# Side-chain edits in a minibinder for a jacalin-type lectin domain

The target was a jacalin-type lectin domain-containing protein from Dipteronia, possibly a single domain of it, with this sequence: METVNIGLWGDDQNGDTWDFPPPSTDSSLKEIYIEYGEIVNLLRFTSIDNKTGATTTSGTFGGPGVKNATASIKVPTEYLISISGTTKPDTKSGHVVIESLTFNPSDNTKPPYGPYGPTPPTGSDFKVPIERGKVVGFFGRQIKGGHITAIGSHVIP

The starting design was a helical minibinder of 82 residues: SRERAIAEEAKSAIDLMVKRLREYDEAGSKDEKERYANELLEVYASKKDAFPVLFSSPDVSRDEKRVKSNQLALVKLFIKSQ

Modelled complex:
């Protein structure tokens, strides 16, 4: 499945890259598991093949957080149209981190998934310039065993 | 330089295509939407070879490249939908 990449937000230079592309030619993002606290710590994604019903779950990206949540996308009628959140410098490492993250569903009459992070966040806001398409995967950067430093979306029309 | 001029041309093309995309979204008639979509597609076709010059230019800041990259990605998404 060929996608358009939107992002990256966060640290574009440091940390280790990670990627969760659509696992098949016709798959949908079904579930996002997130751990967080003062920042976004861990992400794990599950997709479903729309033809076979087979699921694919990523490895974990980042490391443990004090809070957790699951965004369960109601496939096939619901999909994510965008992500938004905040980024913040981490003065100890000199890296940028993802402070908070929201997953925005196609049905804007319902609350979004999130925000996940501190309330209120203190970092710099990011969002897509125009909400278009369907999010089918994610990519980013991490400190392995630690936290999420950058994120972007794999998007189809 | 020639490369700097091409990078400026690329920025202008991206700005114009984003403008056409917003006009497409706001248009009230199918005929207006089709006109804006066609104008966007014409700009893309004529200027697409300039985009790599923009993103490799040492004269364009990292922040501006990020903004233009995201704008261009959304234009490409729109083009795929046409």
């Amino acid at each position: 499945m060929e996608t358009v990449n939107i992002g990256l937000w966060g640290d574009d230079q440091n940390g280790d890259t990670w990627d969760f592309p659509p696992p098949s030619t016709d798959s949908s993002l079904k579930e996002i598991y997130i751990e967080y606290g003062e920042i976004v710590n861990l992400l794990r994604f599950t997709s479903i093949d729309n033809k076979t019903g087979a699921t694919t779950t990523s490895g974990t990206f980042g490391g443990p957080g004090v809070k957790n949540a699951t965004a369960s996308i109601k496939v096939p009628t619901e999909y994510l149209i965008s992500i938004s959140g905040t980024t913040k410098p981490d003065t100890k490492s000199g890296h940028v981190v993802i402070e908070s993250l929201t997953f925005n569903p196609s049905d804007n009459t319902k609350p979004p998934y999130g925000p996940y992070g501190p309330t209120p966040p203190t970092g710099s806001d990011f969002k897509v310039p125009i909400e278009r398409g369907k999010v089918v995967g994610f990519f980013g950067r991490q400190i392995k065993g630690g936290h999420i430093t950058a994120i972007g979306s794999h998007v189809i029309p | 330089s020639r490369e700097r001029a091409i990078a400026e041309e690329a920025k202008s093309a991206i700005d114009l295509m984003v403008k056409r995309l917003r006009e497409y979204d706001e248009a009230g008639s199918k005929d207006e939407k089709e006109r804006y979509a066609n104008e966007l597609l014409e700009v893309y076709a004529s200027k697409k070879d300039a985009f790599p010059v923009l993103f490799s230019s040492p004269d364009v800041s990292r922040d501006e490249k990020r903004v233009k990259s995201n704008q261009l990605a959304l234009v490409k998404l729109f083009i795929k939908s046409q």

The site on the target combined strand residues (V4 to I6, V155, I156) with loops bearing G7 to Q13, P129, I130, R132 and P157. From the binder's first helix, L21 and R22 lay against target I130, while L21 and D25 met target R132. The third helix ran from R62 and R66, paired with target D12, through N70 and L74 to L77, F78 and K80, near the target's chain ends.

All structures and binding outcomes here are computed predictions, and none comes from an assay. Each step edited the running best and was compared with it. Edited positions always belong to the binder.

## Step 1: K30E and K80L

Together, K30E and K80L were predicted to improve binding. Position 30, in the second helix, had no stable contact with the target before or after. Leucine at 80 kept the lysine's packing against target P157 but lost V4, and binder N70 lost its contact with target P129. An uncharged side chain may suit the proline, though neither edit was tested alone. Both were carried forward.

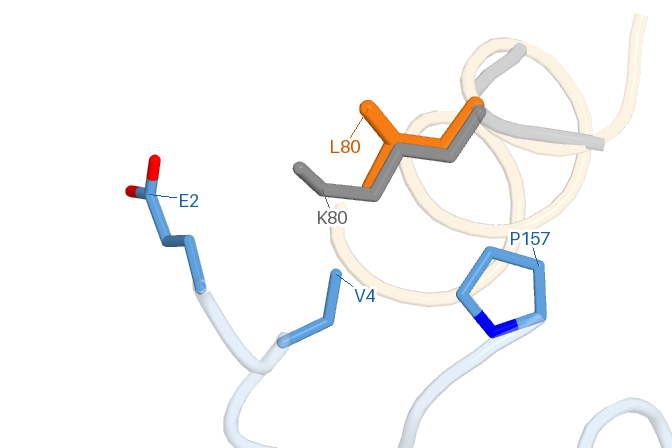
K80L beside target E2, V4 and P157, with the old side chain gray, the new one orange and target residues blue. The close-ups each come from a single predicted structure, whose polar contacts are dashed; only those that persist from model to model count as bonds in the text.

## Step 2: Y24W and L77V

With Y24W and L77V, the design scored far below the running best, and no reliable complex emerged. Y24 had only grazed target R132, whereas L77 had nestled among V4, R132, V155, I156 and P157. Valine may be too short for that largely nonpolar patch, although the bulkier tryptophan could also have interfered.

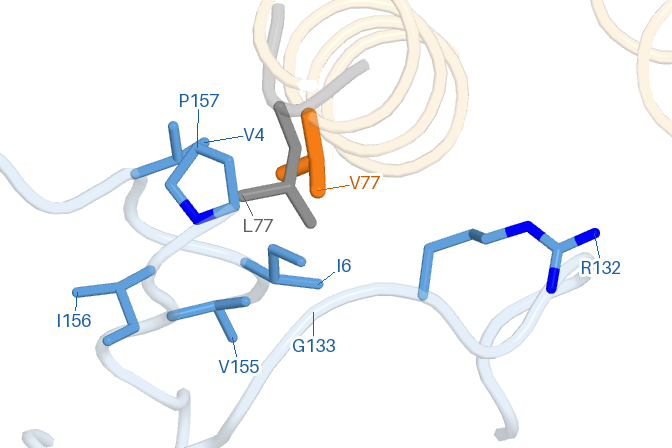
L77V among target V4, I6, R132, G133, V155, I156 and P157.

## Step 3: A13L and Q71F

A13L with Q71F was predicted to impair binding severely, leaving the binder's placement uncertain. A13, in the first helix, had made no lasting target contact, and Q71 had only brushed target P129. Both edits added hydrophobic bulk, but such sparse contacts did not explain the loss.

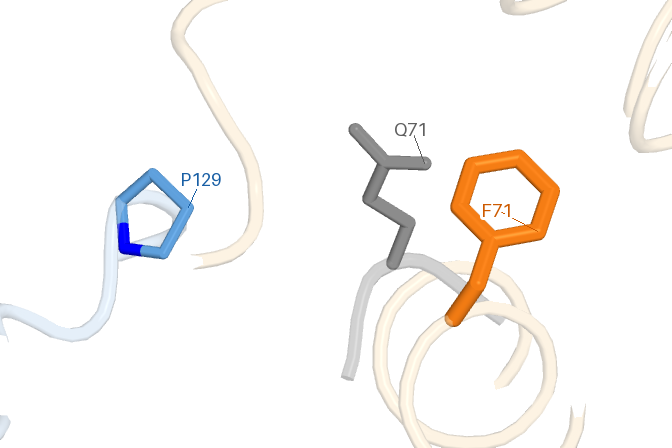
Q71F next to target P129.

## Step 4: R4L

R4L left predicted affinity essentially unchanged. Neither arginine nor leucine at this early position in the first helix engaged the target, which probably explains the indifference. The edit was not kept.

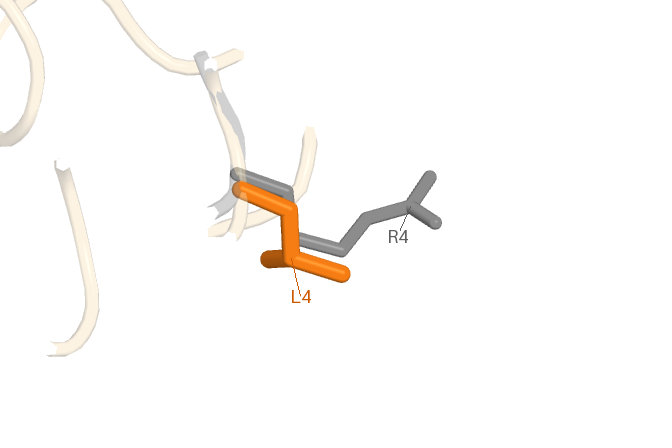
R4L, with no target residue near enough to be drawn.

## Step 5: D25T and N70H

Predicted affinity was much lower after D25T and N70H. Neutral threonine could not replace the aspartate's salt bridge to target R132 and hardly reached it. Histidine preserved the asparagine's hydrogen bond to the backbone of target G7 and its packing on W9, adding packing on G7, while binder L74 lost target I6. The missing charge pair was a plausible cause, though not an isolated one.

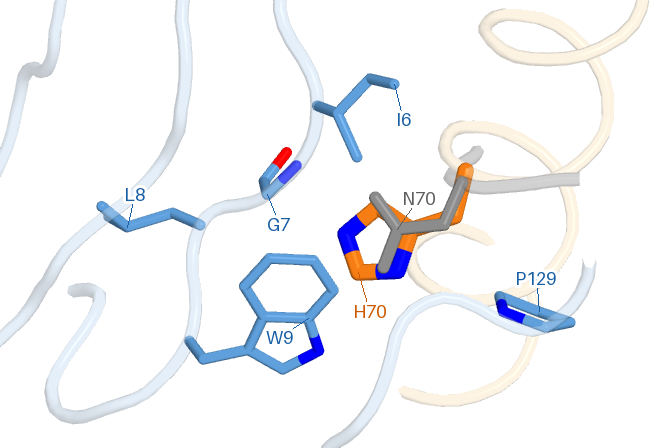
N70H with target I6, G7, L8, W9 and P129.

## Step 6: L21A and S81N

The variant carrying L21A and S81N scored well below the running best. Leucine had packed against target I130 and R132, and alanine scarcely reached either. Asparagine at 81 made firmer contact with target P157, binder V18 met target I130, and binder R22 hydrogen-bonded to the target's P129 backbone. These gains may have been too little to replace the leucine's nonpolar surface.

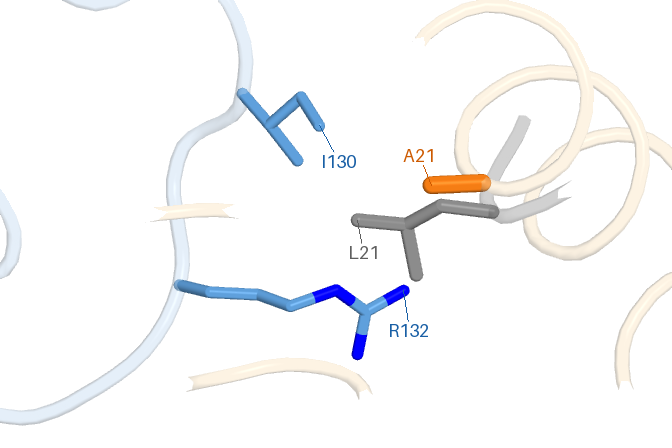
L21A facing target I130 and R132.

## Step 7: R62L and R66V

Combining R62L and R66V gave lower predicted affinity. Both arginines had formed salt bridges with target D12, which their nonpolar replacements could only rest against. The binder shifted: its L54 reached target I130, D63 made a backbone hydrogen bond with target D12, and N70 exchanged the target's G7 backbone for that of L8. Binder L21 lost target I130, and the D25 bridge to target R132 broke. The arginines may therefore have helped to position the whole binder.

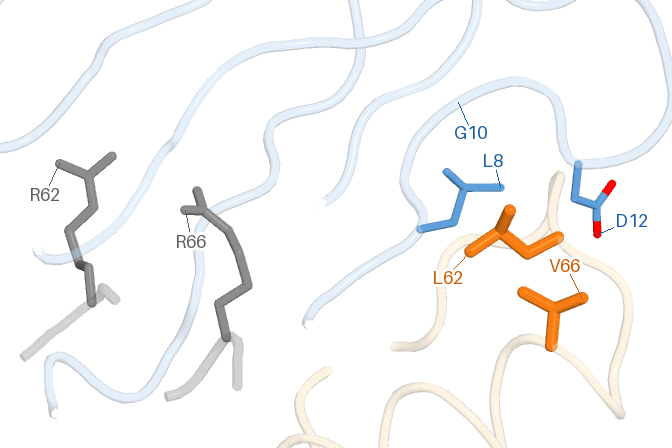
R62L and R66V near target L8, G10 and D12, with the old binder laid onto the new pose.

## Step 8: F78L

On its own, F78L was predicted to impair binding greatly. Phenylalanine had lain against target R132, whereas leucine made only glancing contact. In this sequence context, the smaller side chain apparently covered the arginine less well.

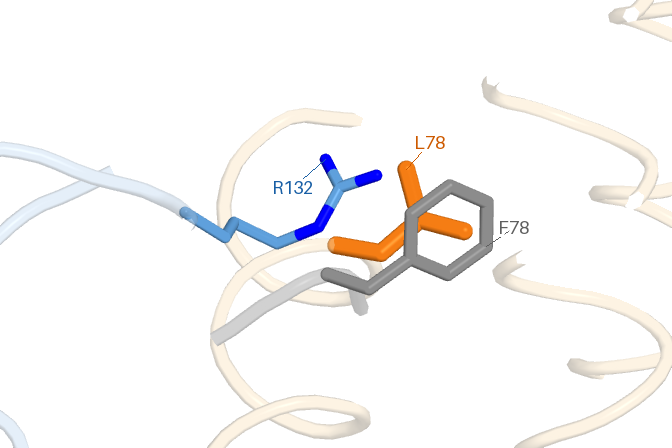
F78L beside target R132.

## Step 9: R66H and N70Y

R66H and N70Y put the design far below the running best, with no dependable binding arrangement. R66 had paired with target D12, and N70 had bonded to the G7 backbone while touching W9. Histidine is shorter than arginine and mostly neutral, and tyrosine is much larger than asparagine, so either might have disturbed the fit along this loop.

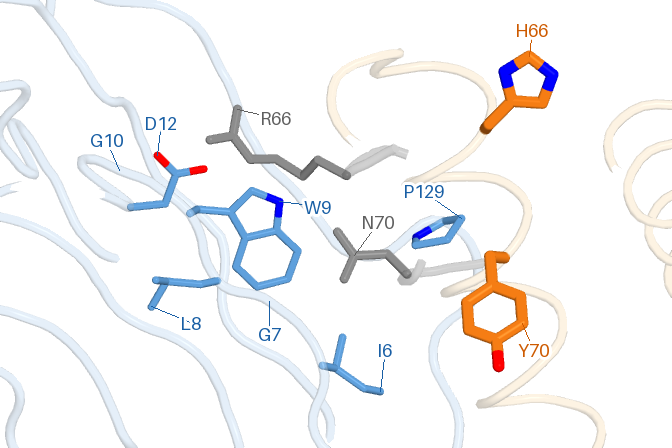
N70Y and R66H with target I6 to G10, D12 and P129, the variant laid onto the earlier design's pose.

## Step 10: A73V and L80V

Predicted affinity was far lower with A73V and L80V, and the complex could not be modelled with confidence. A73 had sat just within reach of target V4, N5 and I6, and L80 had rested on P157. Valine might crowd the strand at 73 or fall short at 80, and its branching near the backbone also favors helices less.

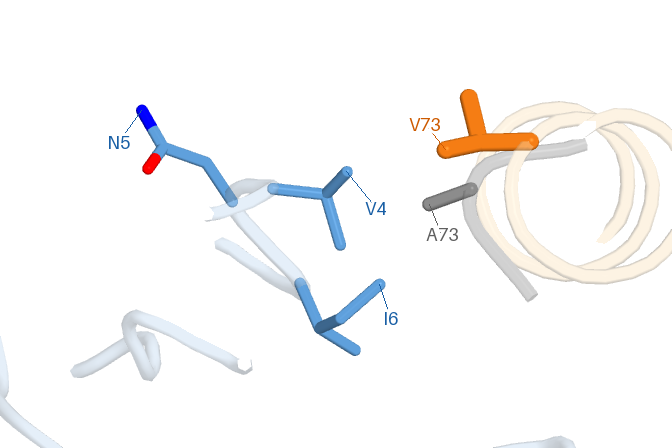
A73V opposite target V4, N5 and I6.

## Step 11: N70L and S81Y

The pair N70L and S81Y was predicted to impair binding heavily and yielded no trustworthy pose. Leucine resembles asparagine in size, but its side chain cannot hydrogen-bond to the target's G7 backbone. That loss was a possible cause, as was a large ring where S81 had only skimmed target P157.

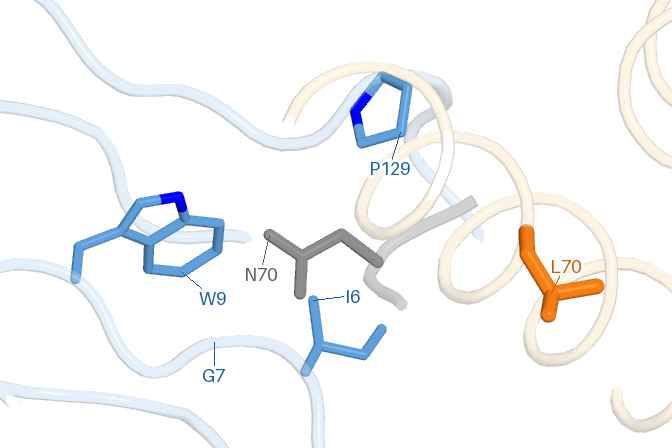
N70L near target I6, G7, W9 and P129, the variant laid onto the earlier design's pose.

## Step 12: Q71E and F78L

Q71E together with F78L scored above the running best. Glutamate, like glutamine, touched target P129 only lightly, but leucine at 78 now packed against target R132, as phenylalanine had. This variant differed from that of step 8 only by Q71E, so the glutamate made the difference when leucine was present. The contacts did not reveal how it acted. Both edits were carried forward.

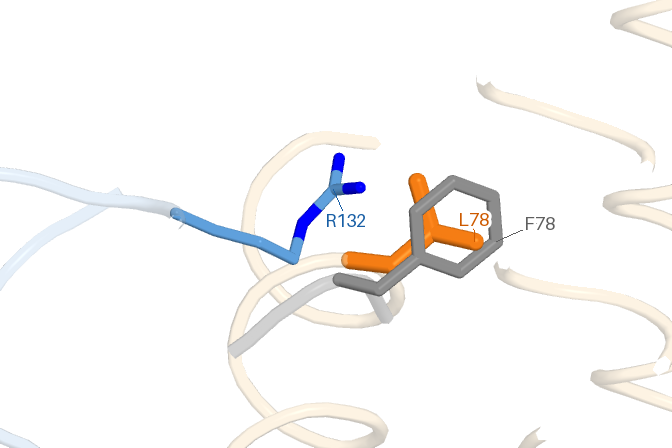
F78L with target R132.

## Step 13: R22L

Predicted affinity was markedly lower for R22L. The arginine had lain along target I130, but leucine made no persistent contact. The binder moved, its N70 gaining packing on target G7 and its L78 losing target R132. Reach seemed to matter more here than hydrophobicity.

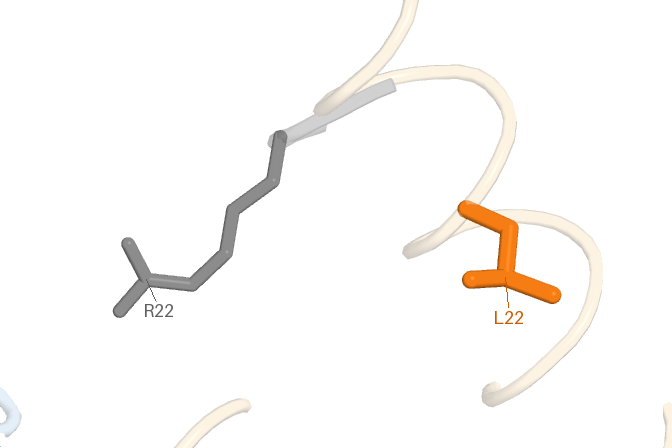
R22L, with the old binder laid onto the new pose and no target residue close enough to be drawn.

## Step 14: R22M and R62Y

R22M and R62Y were jointly predicted to impair binding. Long, flexible methionine retained the contact with target I130. Tyrosine at 62 replaced a salt bridge to target D12 with simple packing, and binder R66 also lost its bridge to D12 while gaining contact with target W9. Leaving the aspartate without a charged partner was the likelier cost.

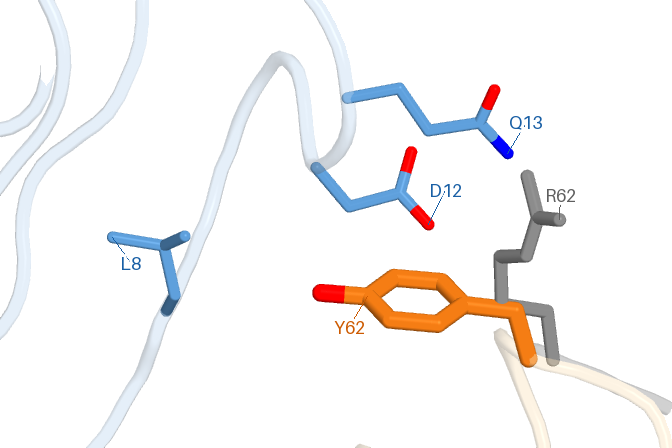
R62Y near target L8, D12 and Q13.

## Step 15: L21I and R66M

With L21I and R66M, the design scored about level with the running best. Isoleucine kept target I130 but not R132. Methionine packed on target W9, giving up the arginine's bridge to D12 and hydrogen bond to the L8 backbone, and binder L74 lost target I6. R66 thus appeared replaceable, perhaps because R62 remained available to D12. Neither edit was retained.

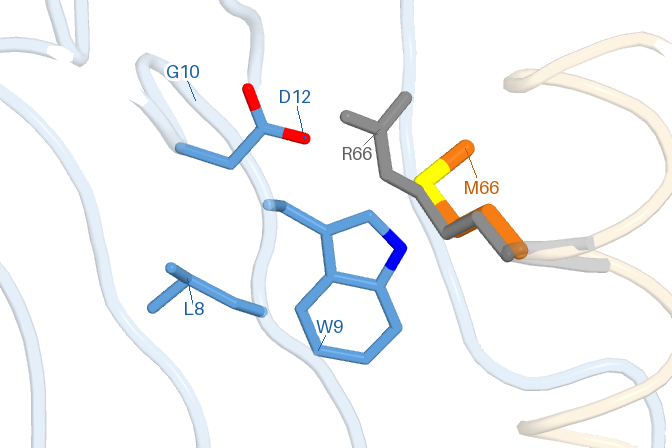
R66M with target L8, W9, G10 and D12.

## Step 16: L74V

Predicted affinity was higher with L74V. Valine kept the leucine's contacts with target P129 and I130 but no longer reached I6. Binder N70 now packed on target I6 and P129, and binder E71 on target P129, suggesting that a smaller side chain let its neighbors settle closer. The edit was carried forward.

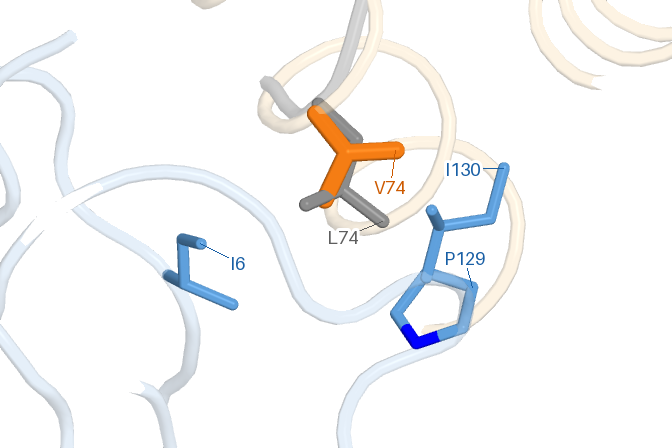
L74V among target I6, P129 and I130.

## Step 17: N70F and V74I

N70F with V74I scored far below the running best. Phenylalanine spread across target I6, W9, V128 and P129 but lacked the hydrogen bond to G7, while isoleucine traded P129 for I6. Binder R66 gained a bond to the target's G10 backbone, but binder R22, E71 and L77 lost target I130, P129 and I156, respectively. The added bulk may have loosened the surrounding fit.

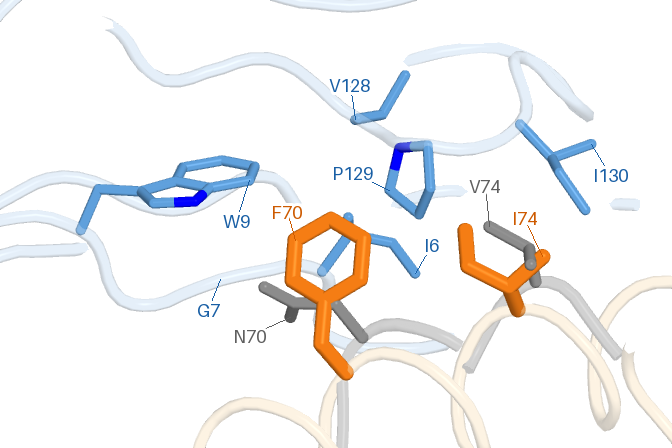
N70F and V74I with target I6, G7, W9, V128, P129 and I130.

## Step 18: N70S and E71T

A steep fall in predicted affinity followed N70S and E71T, and the binder found no convincing placement. N70 had bonded to the target's G7 backbone and packed on I6 and P129, which E71 also touched. Both replacements were polar but shorter, and may have been unable to span the gap.

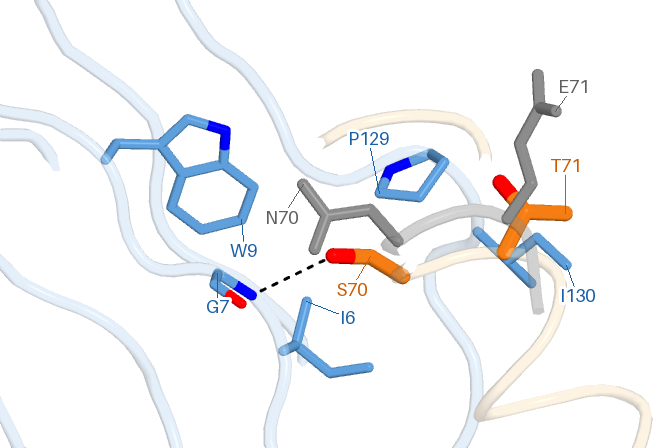
N70S and E71T near target I6, G7, W9, P129 and I130.

## Step 19: R66L and V74F

R66L and V74F were predicted to impair binding sharply, and the modelled complex was unreliable. Leucine could not reproduce the hydrogen bond from R66 to the target's L8 backbone. Since nonpolar methionine had been tolerated there, crowding by phenylalanine where V74 had met target P129 and I130 seemed the more likely cause.

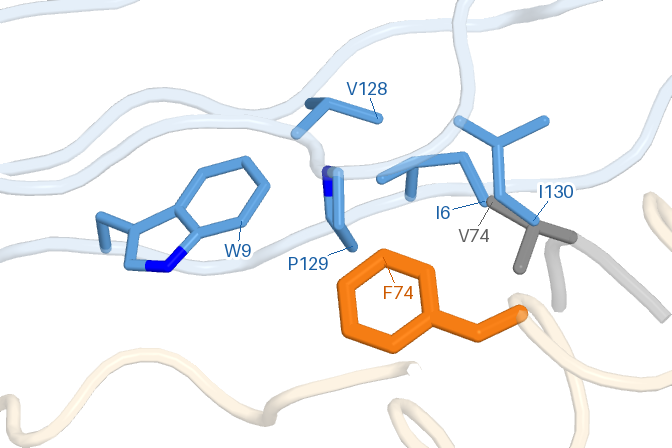
V74F with target I6, W9, V128, P129 and I130.

## The final design and the target's preferences

The best design overall came from step 16 and carried K30E, Q71E, L74V, F78L and K80L. Its interface was modelled with confidence, and its predicted affinity was far higher than that of the starting design.

Its sequence was: SRERAIAEEAKSAIDLMVKRLREYDEAGSEDEKERYANELLEVYASKKDAFPVLFSSPDVSRDEKRVKSNELAVVKLLILSQ

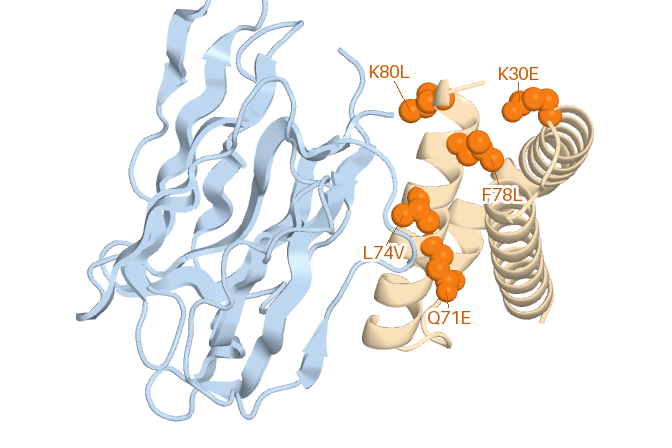
The final complex, with the target pale blue, the binder pale orange and side chains differing from the start as orange spheres.

The predictions favored a closely fitted nonpolar center on the binder's third helix. Compact V74 suited target P129 and I130, L77 covered the patch around target V4 and V155 to P157, and L80 met target E2 and P157. Leucine at 78 was favored against target R132 only in the company of E71. In the first helix, they favored leucine or isoleucine at 21 and a long side chain at 22, both against target I130.

Around this center, the predictions favored specific polar partners: binder D25 for target R132, R62 for target D12 and Q13, and N70 for the target's G7 backbone. Every variant lacking N70 scored far lower, although each carried a second edit. Position 66 was more permissive, and its arginine ended up bonded to the target's L8 backbone instead of D12.

The changes to avoid, judging largely from paired edits, were added bulk at 70, 71, 73 and 74, shorter side chains at 21, 22, 70 and 77, and removal of the charges facing target D12 and R132.